# Designing a minibinder against a bacterial blue (type 1) copper domain-containing protein

The target is a bacterial blue (type 1) copper domain-containing protein.

Target sequence: MRKFGRMGWVFPGLLLAAPLAAQGSGPAAELEPATIEVRMVDKGPTRFVFEPADIQVRPGDRVVWVQAGVMPHNVEFTEGPPEFAIAGVPASPFLTMKGQRWELVIDERFEAGRYAYICTPHVAMGMRGTIEVLDGSK

Starting binder sequence: QYSEEEYEAELKLANEMGRATAKAMLEKIRASGGKMTERQREQLEMMLEMYEGTDDIRAEFEALQ

This is the structural model for those sequences.
């Protein structure tokens, strides 16, 4: 039995739901958390990326990393604001199969500021990303 | 867009880069007294499975366990 199985060409009708609710910008509407998707993409044997690599989020938002390739990928935070305790931040498991996901809610562990993360095995190949957590008072 | 020769050279480079990353991870563990967290163990195991030419690094990894 092959470890990664046979890759079949399957083209089911894919429902691309645009997450765009074009509505409402009133204060109450901003209470709904957004979900931001980051794809983990194999560009070549020495080139792997997060797409988008740099995102902005607000407290309460959800970030979802999606394995879009076949090489193992993870998410490990390496930098944050001065009070950020890297040891207390979850690291993802390795996502080894296309379509696997890992989610992180930007909760109280994440004060406003800039955070950096890597894919641990691919950091030398440029696989880095950033999250800017916006100040809720702005 | 790769020729076969370019792809093979790129794979060789990928193994060299993966090896360098695994060595750097080992050095960080040694600099902190040789205690390996479970996260570090899982990451090194994955690196050693992904890349070739790392038998010496695997021996060092196993000696720390």
């Amino acid at each position: 039995m092959r470890k990664f199985g046979r890759m079949g060409w399957v083209f089911p009708g894919l429902l691309l739901a645009a997450p765009l609710a074009a509505q409402g910008s009133g204060p109450a509407a901003e209470l709904e958390p957004a979900t931001i998707e980051v794809r983990m993409v194999d560009k070549g044997p020495t080139r792997f990326v997060f797409e988008p690599a740099d995102i902005q989020v607000r407290p309460g938002d959800r970030v979802v990393w999606v394995q879009a390739g076949v090489m193992p990928h993870n998410v490990e935070f390496t930098e944050g604001p001065p009070e950020f305790a890297i040891a207390g931040v979850p690291a993802s498991p390795f996502l080894t199969m296309k379509g696997q996901r890992w989610e992180l809610v930007i909760d109280e562990r994440f004060e406003a500021g800039r955070y950096a993360y890597i894919c641990t095995p691919h950091v030398a190949m440029g696989m880095r990303g950033t999250i800017e957590v916006l100040d809720g008072s702005k | 867009q790769y020729s076969e020769e370019e792809y093979e050279a790129e794979l060789k480079l990928a193994n060299e880069m993966g090896r360098a990353t695994a060595k750097a991870m080992l050095e960080k563990i040694r600099a902190s007294g040789g205690k390996m967290t479970e996260r570090q163990r899982e990451q090194l195991e994955m690196m050693l499975e992904m890349y070739e030419g790392t038998d010496d690094i695997r021996a060092e990894f196993e000696a720390l366990q």

All structures and binding outcomes here are computer predictions, not measurements.

## Trial 1: glutamate 10 to aspartate, methionine 17 to glutamine, glutamine 43 to tryptophan, methionine 46 to leucine

Together, these four binder substitutions are predicted to be severely damaging. In the starting design, our first baseline, Glu10 hydrogen-bonds to target Thr46 and Gln43 to target Glu76. Met17 rests on the target's Thr46, Ala124 and Met125, and Met46 on its Pro72 and Phe94. The variant has no reliable placement on the target, and no single change can be blamed.

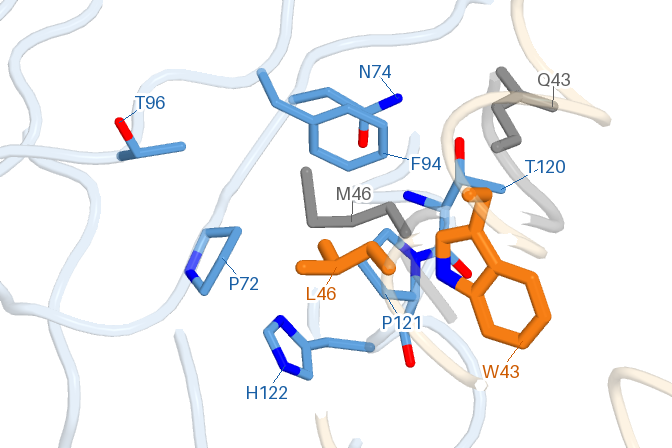
Glutamine 43 to tryptophan and methionine 46 to leucine, overlaid on the baseline pose near Pro72, Phe94 and Thr120, with old side chains gray, new ones orange and target residues blue. These views use one predicted model apiece and draw its polar contacts as dashes; a bond that most other predictions lack is treated as absent in the text.

## Trial 2: methionine 47 to phenylalanine

The predicted effect of this substitution is strongly negative. Met47, in the binder's second helix, lies against target Pro121, and with phenylalanine the binding arrangement becomes uncertain. Both side chains are hydrophobic, so the likely problem is shape: a broad, rigid ring may not fit where a flexible chain does.

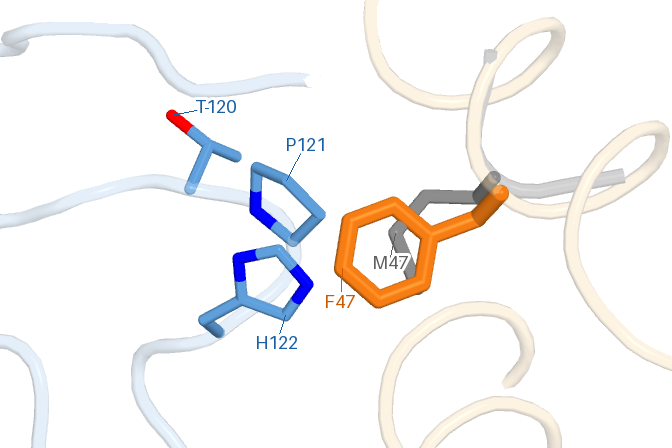
Methionine 47 to phenylalanine, overlaid on the baseline pose beside target Thr120, Pro121 and His122.

## Trial 3: tyrosine 2 to arginine, glutamate 10 to aspartate, alanine 14 to aspartate, arginine 39 to glutamate

This set is expected to reduce affinity greatly. The binder's Tyr2, Glu10 and Ala14 all touch target Pro45, while Arg39 meets target Ala91. No dependable complex emerges for the variant. New charges around a nonpolar proline may be costly, but their effects cannot be separated from the shortening at 10 or the charge reversal at 39.

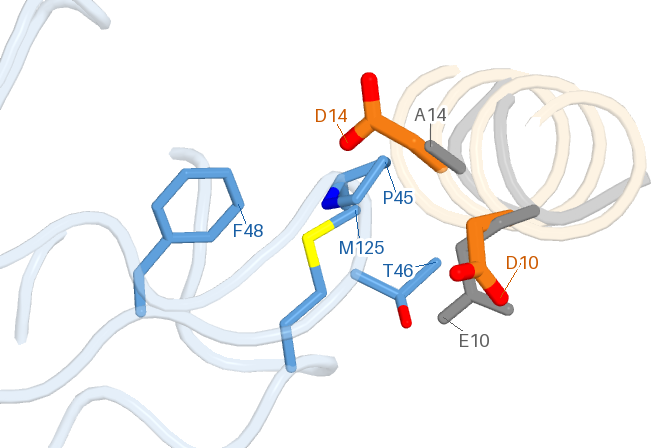
Alanine 14 and glutamate 10, each to aspartate, overlaid on the baseline pose near target Pro45 and Thr46.

## Trial 4: tyrosine 7 to methionine, leucine 11 to phenylalanine, threonine 21 to valine, methionine 50 to tyrosine

These changes are predicted to be very harmful. In the baseline, Tyr7 and Leu11 cover target Pro45, Thr21 grazes the target loop around Pro121, and Met50 fits against target Pro72, Pro121 and His122. The replacements are all largely hydrophobic, yet the variant cannot be placed with confidence. A shape mismatch is plausible, though its location is unknown.

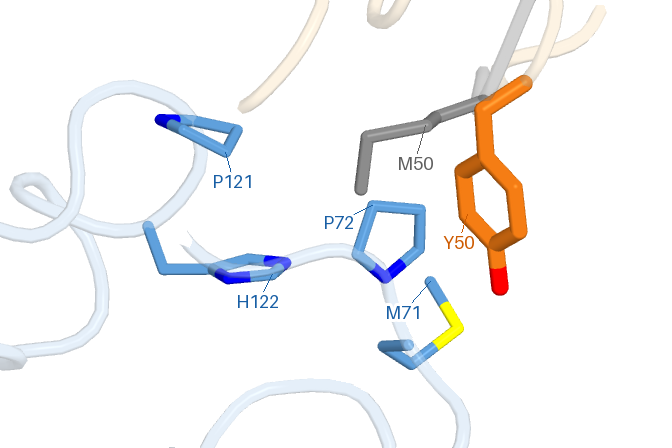
Methionine 50 to tyrosine, overlaid on the baseline pose among target Met71, Pro72, Pro121 and His122.

## Trial 5: methionine 17 to phenylalanine

Phenylalanine here is predicted to be highly damaging. From the first helix, it still reaches target Thr46 and Met125 but misses Ala124, and binder Glu10 stops packing against Thr46. These modest losses do not fully explain so large a drop. The ring may be too bulky to sit comfortably here.

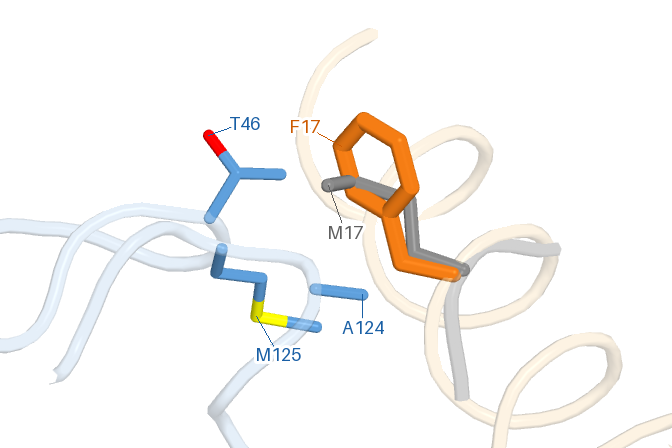
Methionine 17 to phenylalanine beside target Thr46, Ala124 and Met125.

## Trial 6: methionine 17 to lysine

Lysine is predicted to be tolerated, with no clear gain, so the baseline stays. Lys17 keeps target Ala124 and Met125 but leaves Thr46, probably using its carbon chain much as methionine does. Binder Ala14 shifts from target Pro45 to Thr46 and Met125. Binder Tyr51 trades its hydrogen bond to target His122 for one to the Pro121 backbone, and binder Met25 loses target Thr120.

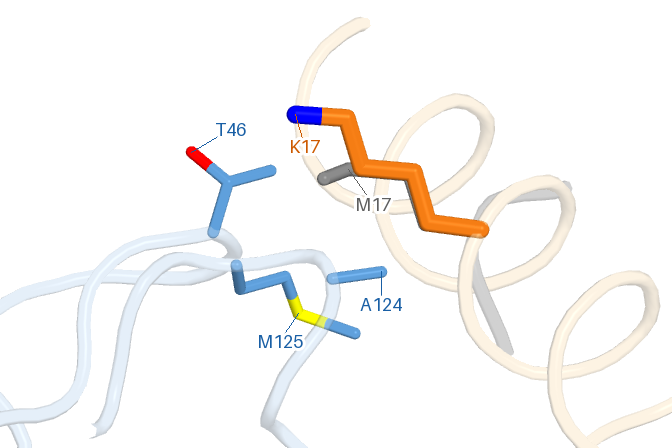
Methionine 17 to lysine beside target Thr46, Ala124 and Met125.

## Trial 7: tyrosine 7 to lysine

This substitution is expected to reduce affinity sharply. Tyr7, in the first helix, lies against target Pro45, and without it the binder has no convincing placement. Aromatic rings pack well on proline, and a narrow, charged lysine probably cannot supply the same surface.

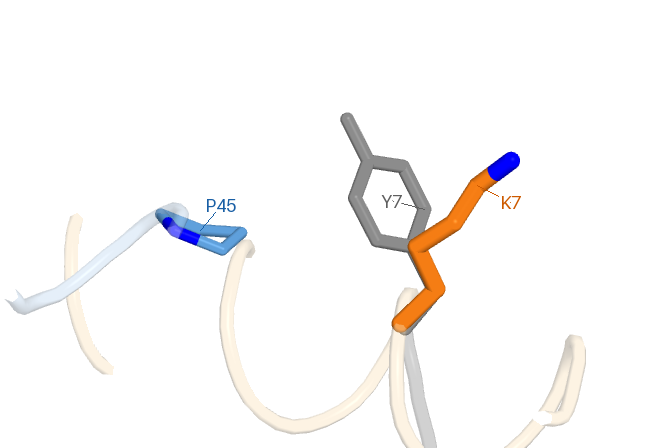
Tyrosine 7 to lysine, overlaid on the baseline pose at target Pro45.

## Trial 8: glutamate 10 to lysine, arginine 39 to methionine, glutamate 42 to aspartate, glutamine 43 to leucine

The combined predicted effect is strongly negative. The changes remove the side chains that hydrogen-bond to target Thr46 (Glu10) and Glu76 (Gln43). They also alter Arg39, against target Ala91, and Glu42, which only brushes target Phe94. The new contacts are uncertain; lost polar pairing may contribute, but this trial cannot isolate it.

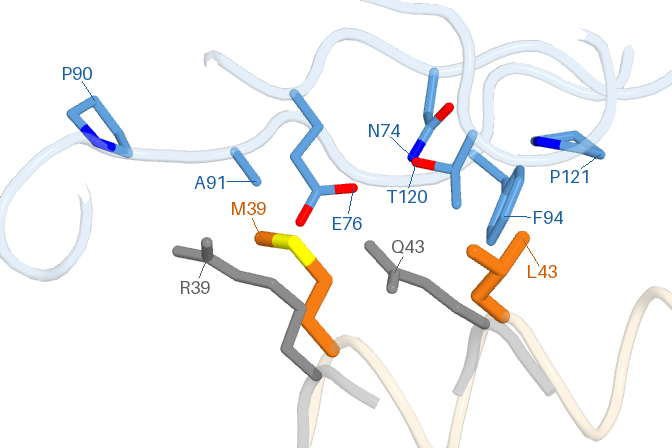
Glutamine 43 to leucine and arginine 39 to methionine, overlaid on the baseline pose near target Glu76, Ala91 and Phe94.

## Trial 9: glycine 18 to alanine

This substitution is predicted to be helpful, and it enters the baseline. Position 18, in the first helix, only skims target Met125 before and after. Elsewhere, binder Gln43 gains a hydrogen bond to target Thr120. Alanine favors helices much more than glycine does, so the benefit may come from a steadier scaffold.

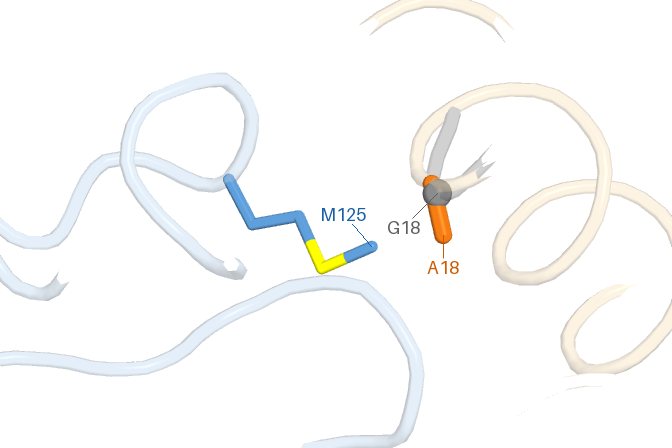
Glycine 18 to alanine near target Met125.

## Trial 10: methionine 17 to glycine

Against the new baseline, glycine is predicted to be extremely harmful. It removes the side chain spanning target Thr46, Ala124 and Met125, and the complex becomes poorly defined. The change probably both leaves a gap and loosens the helix.

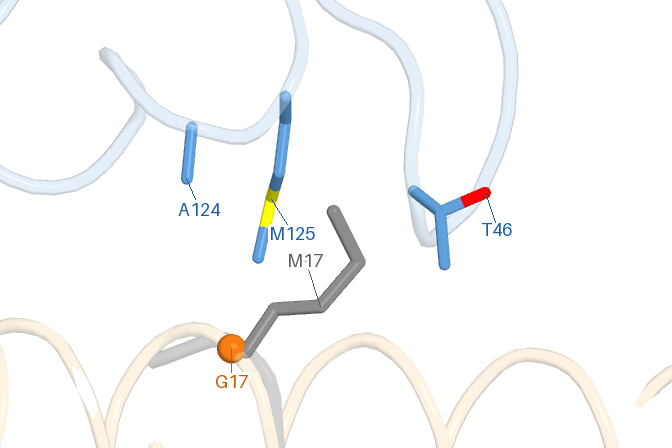
Methionine 17 to glycine, overlaid on the baseline pose near target Thr46, Ala124 and Met125.

## Trial 11: methionine 17 to glutamate

A large loss of affinity is expected from glutamate, which yields no trustworthy binding arrangement. Why should it differ from lysine? Its charge is opposite and lies closer to the backbone, so it may be forced against the largely nonpolar surface of target Ala124 and Met125. Lysine's longer chain could carry its charge toward water.

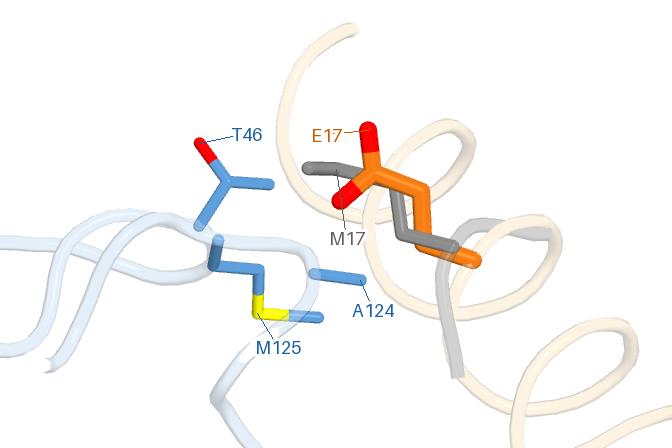
Methionine 17 to glutamate beside target Thr46, Ala124 and Met125.

## Trial 12: glutamine 43 to histidine

Histidine is predicted to be severely damaging. Gln43, in the second helix, now hydrogen-bonds to target Glu76 and Thr120 while resting against Phe94 and Thr120. With histidine, the binder's placement is doubtful. Its ring can form hydrogen bonds too, but probably lacks the reach and geometry of glutamine's flexible amide.

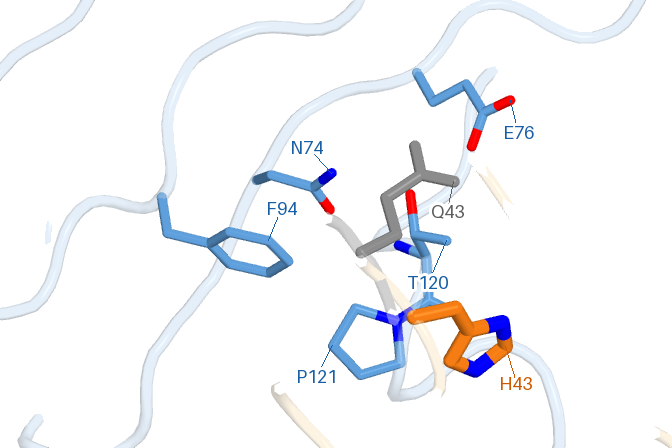
Glutamine 43 to histidine near target Glu76, Phe94 and Thr120.

## Trial 13: glutamate 10 to lysine

Made alone, this charge reversal has a strongly negative predicted effect. Glu10 lies along target Pro45 and Thr46 and hydrogen-bonds to the latter, whereas the variant has no well-defined position. Lysine cannot accept a hydrogen bond as a carboxylate does, which may explain the loss. This change could have been enough to account for trial 8.

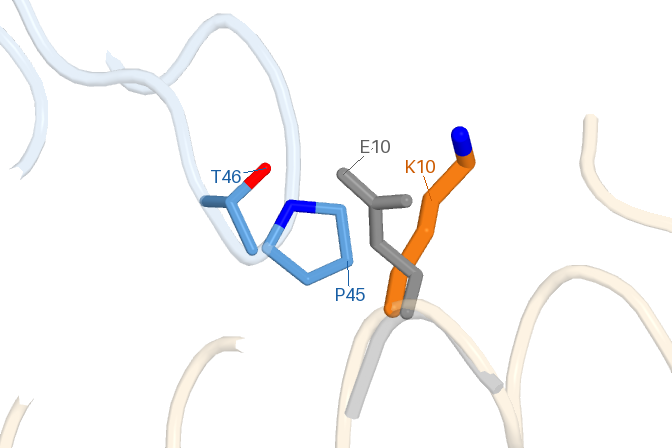
Glutamate 10 to lysine, overlaid on the baseline pose at target Pro45 and Thr46.

## Trial 14: aspartate 56 to glutamate

This substitution is expected to enhance affinity and is carried forward with Ala18. Neither side chain, in the third helix, makes lasting contact with the target, although binder Met50 picks up packing on target His122 relative to the preceding baseline. Direct contacts do not explain the gain; glutamate's greater preference for helices may.

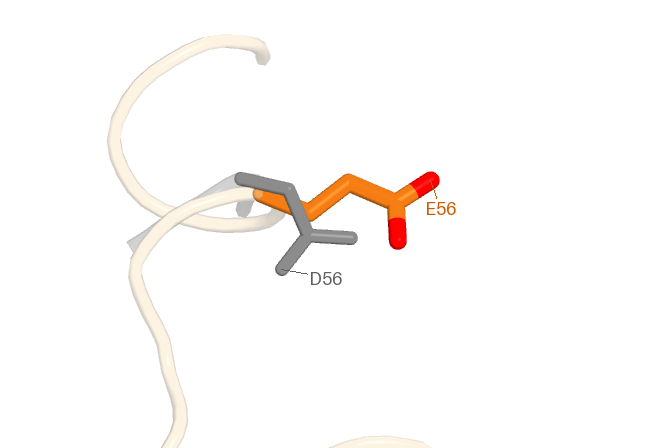
Aspartate 56 to glutamate, with the previous binder overlaid on the new pose and no target residue near enough to show.

## Trial 15: leucine 48 to alanine

Alanine is predicted to be harmless but no better, so the baseline keeps leucine. Position 48, in the second helix, loses a backbone hydrogen bond with target Arg2. Binder Glu49 gives up its salt bridge to target Lys3 and binder Glu52 leaves Arg2, while binder Tyr51 gains packing on target His122. Contacts with the target's N-terminus therefore seem dispensable.

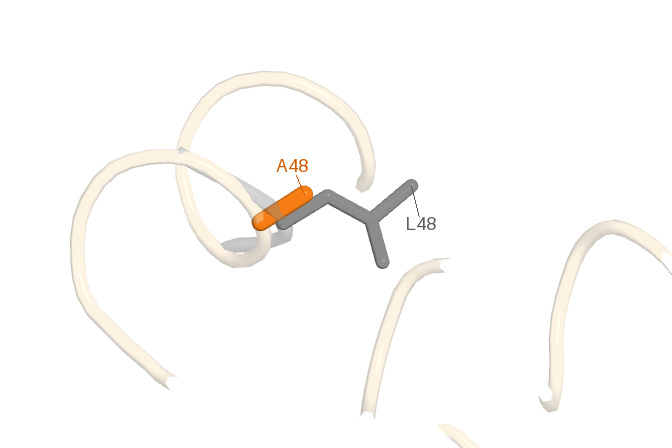
Leucine 48 to alanine, with no target residue near enough to show.

## Trial 16: methionine 17 to leucine

Leucine is predicted to be tolerated, leaving the baseline unchanged. It keeps target Thr46 and Met125 and misses Ala124. Salt bridges from binder Arg39 to target Glu76 and binder Glu49 to target Lys3 also disappear. Phenylalanine touches the same residues as leucine, so its penalty more likely reflects bulk than the missing Ala124 contact.

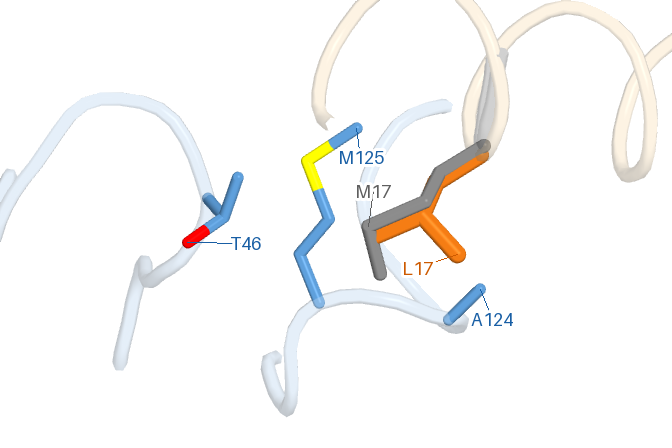
Methionine 17 to leucine beside target Thr46, Ala124 and Met125.

## Trial 17: glutamate 42 to aspartate

The predicted effect is about neutral, and the substitution is not kept. Both acidic side chains only graze target Phe94 from the second helix, so length probably matters little. The salt bridge from binder Glu49 to target Lys3 and the contact of binder Glu52 with target Arg2 again vanish without evident cost.

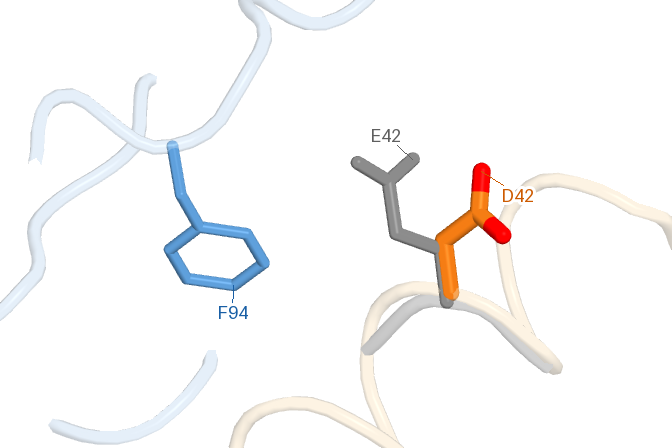
Glutamate 42 to aspartate near target Phe94.

## Trial 18: alanine 24 to lysine, serine 32 to alanine, methionine 47 to isoleucine, leucine 48 to methionine

Together these substitutions are predicted to be advantageous, and all four join the baseline. Positions 24 and 32, in the first helix, stay clear of the target. Ile47 preserves the packing on target Pro121, suggesting that a compact aliphatic group fits where phenylalanine does not. Met48 lacks the backbone hydrogen bond with target Arg2. Binder Arg39 also loses its salt bridge to target Glu76, and binder Met50 its contact with target His122. These contacts do not explain the gain, and no single substitution can be credited.

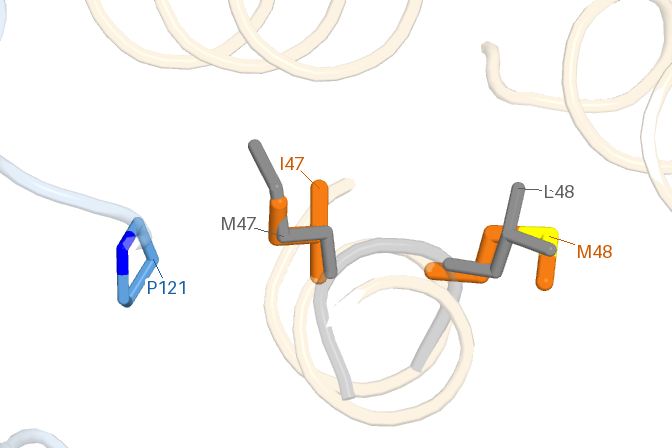
Methionine 47 to isoleucine and leucine 48 to methionine, with target Pro121.

## The resulting design

The best design overall carries Ala18, Lys24, Ala32, Ile47, Met48 and Glu56. Its interface is modelled with confidence, and its predicted binding is far better than that of the starting design.

Final sequence: QYSEEEYEAELKLANEMARATAKKMLEKIRAAGGKMTERQREQLEMIMEMYEGTDEIRAEFEALQ

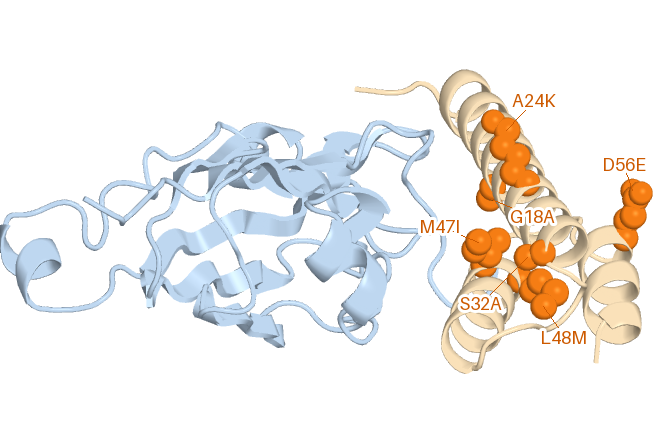
The final complex, with the target pale blue, the binder pale orange and side chains that differ from the start as orange spheres.

## What this target wants from a binder

The predictions favor largely nonpolar packing on the target's loops, supported by specific hydrogen bonds. Around target Pro45 and Thr46, the binder uses Tyr2, Tyr7, Glu10, Leu11 and Leu13. Single substitutions support keeping a ring at 7 and a hydrogen-bond acceptor at 10; lysine is disfavored at both. Binder position 17, facing target Thr46, Ala124 and Met125, suits a nonaromatic carbon chain such as methionine, leucine or lysine, while phenylalanine, glycine and glutamate are best avoided.

On the second helix, the predictions favor glutamine over histidine at 43, bridging target Glu76 and Thr120. At 47, against target Pro121, they favor methionine or isoleucine over phenylalanine. Binder Met46 and Met50 cover target Pro72, and binder Tyr51 hydrogen-bonds to target His122, though none is tested alone.

Peripheral salt bridges appear optional. The gains traceable to single substitutions come from helix-favoring residues with little or no target contact, so the predictions favor preserving the central contacts, avoiding added bulk among them, and refining the helices that hold them.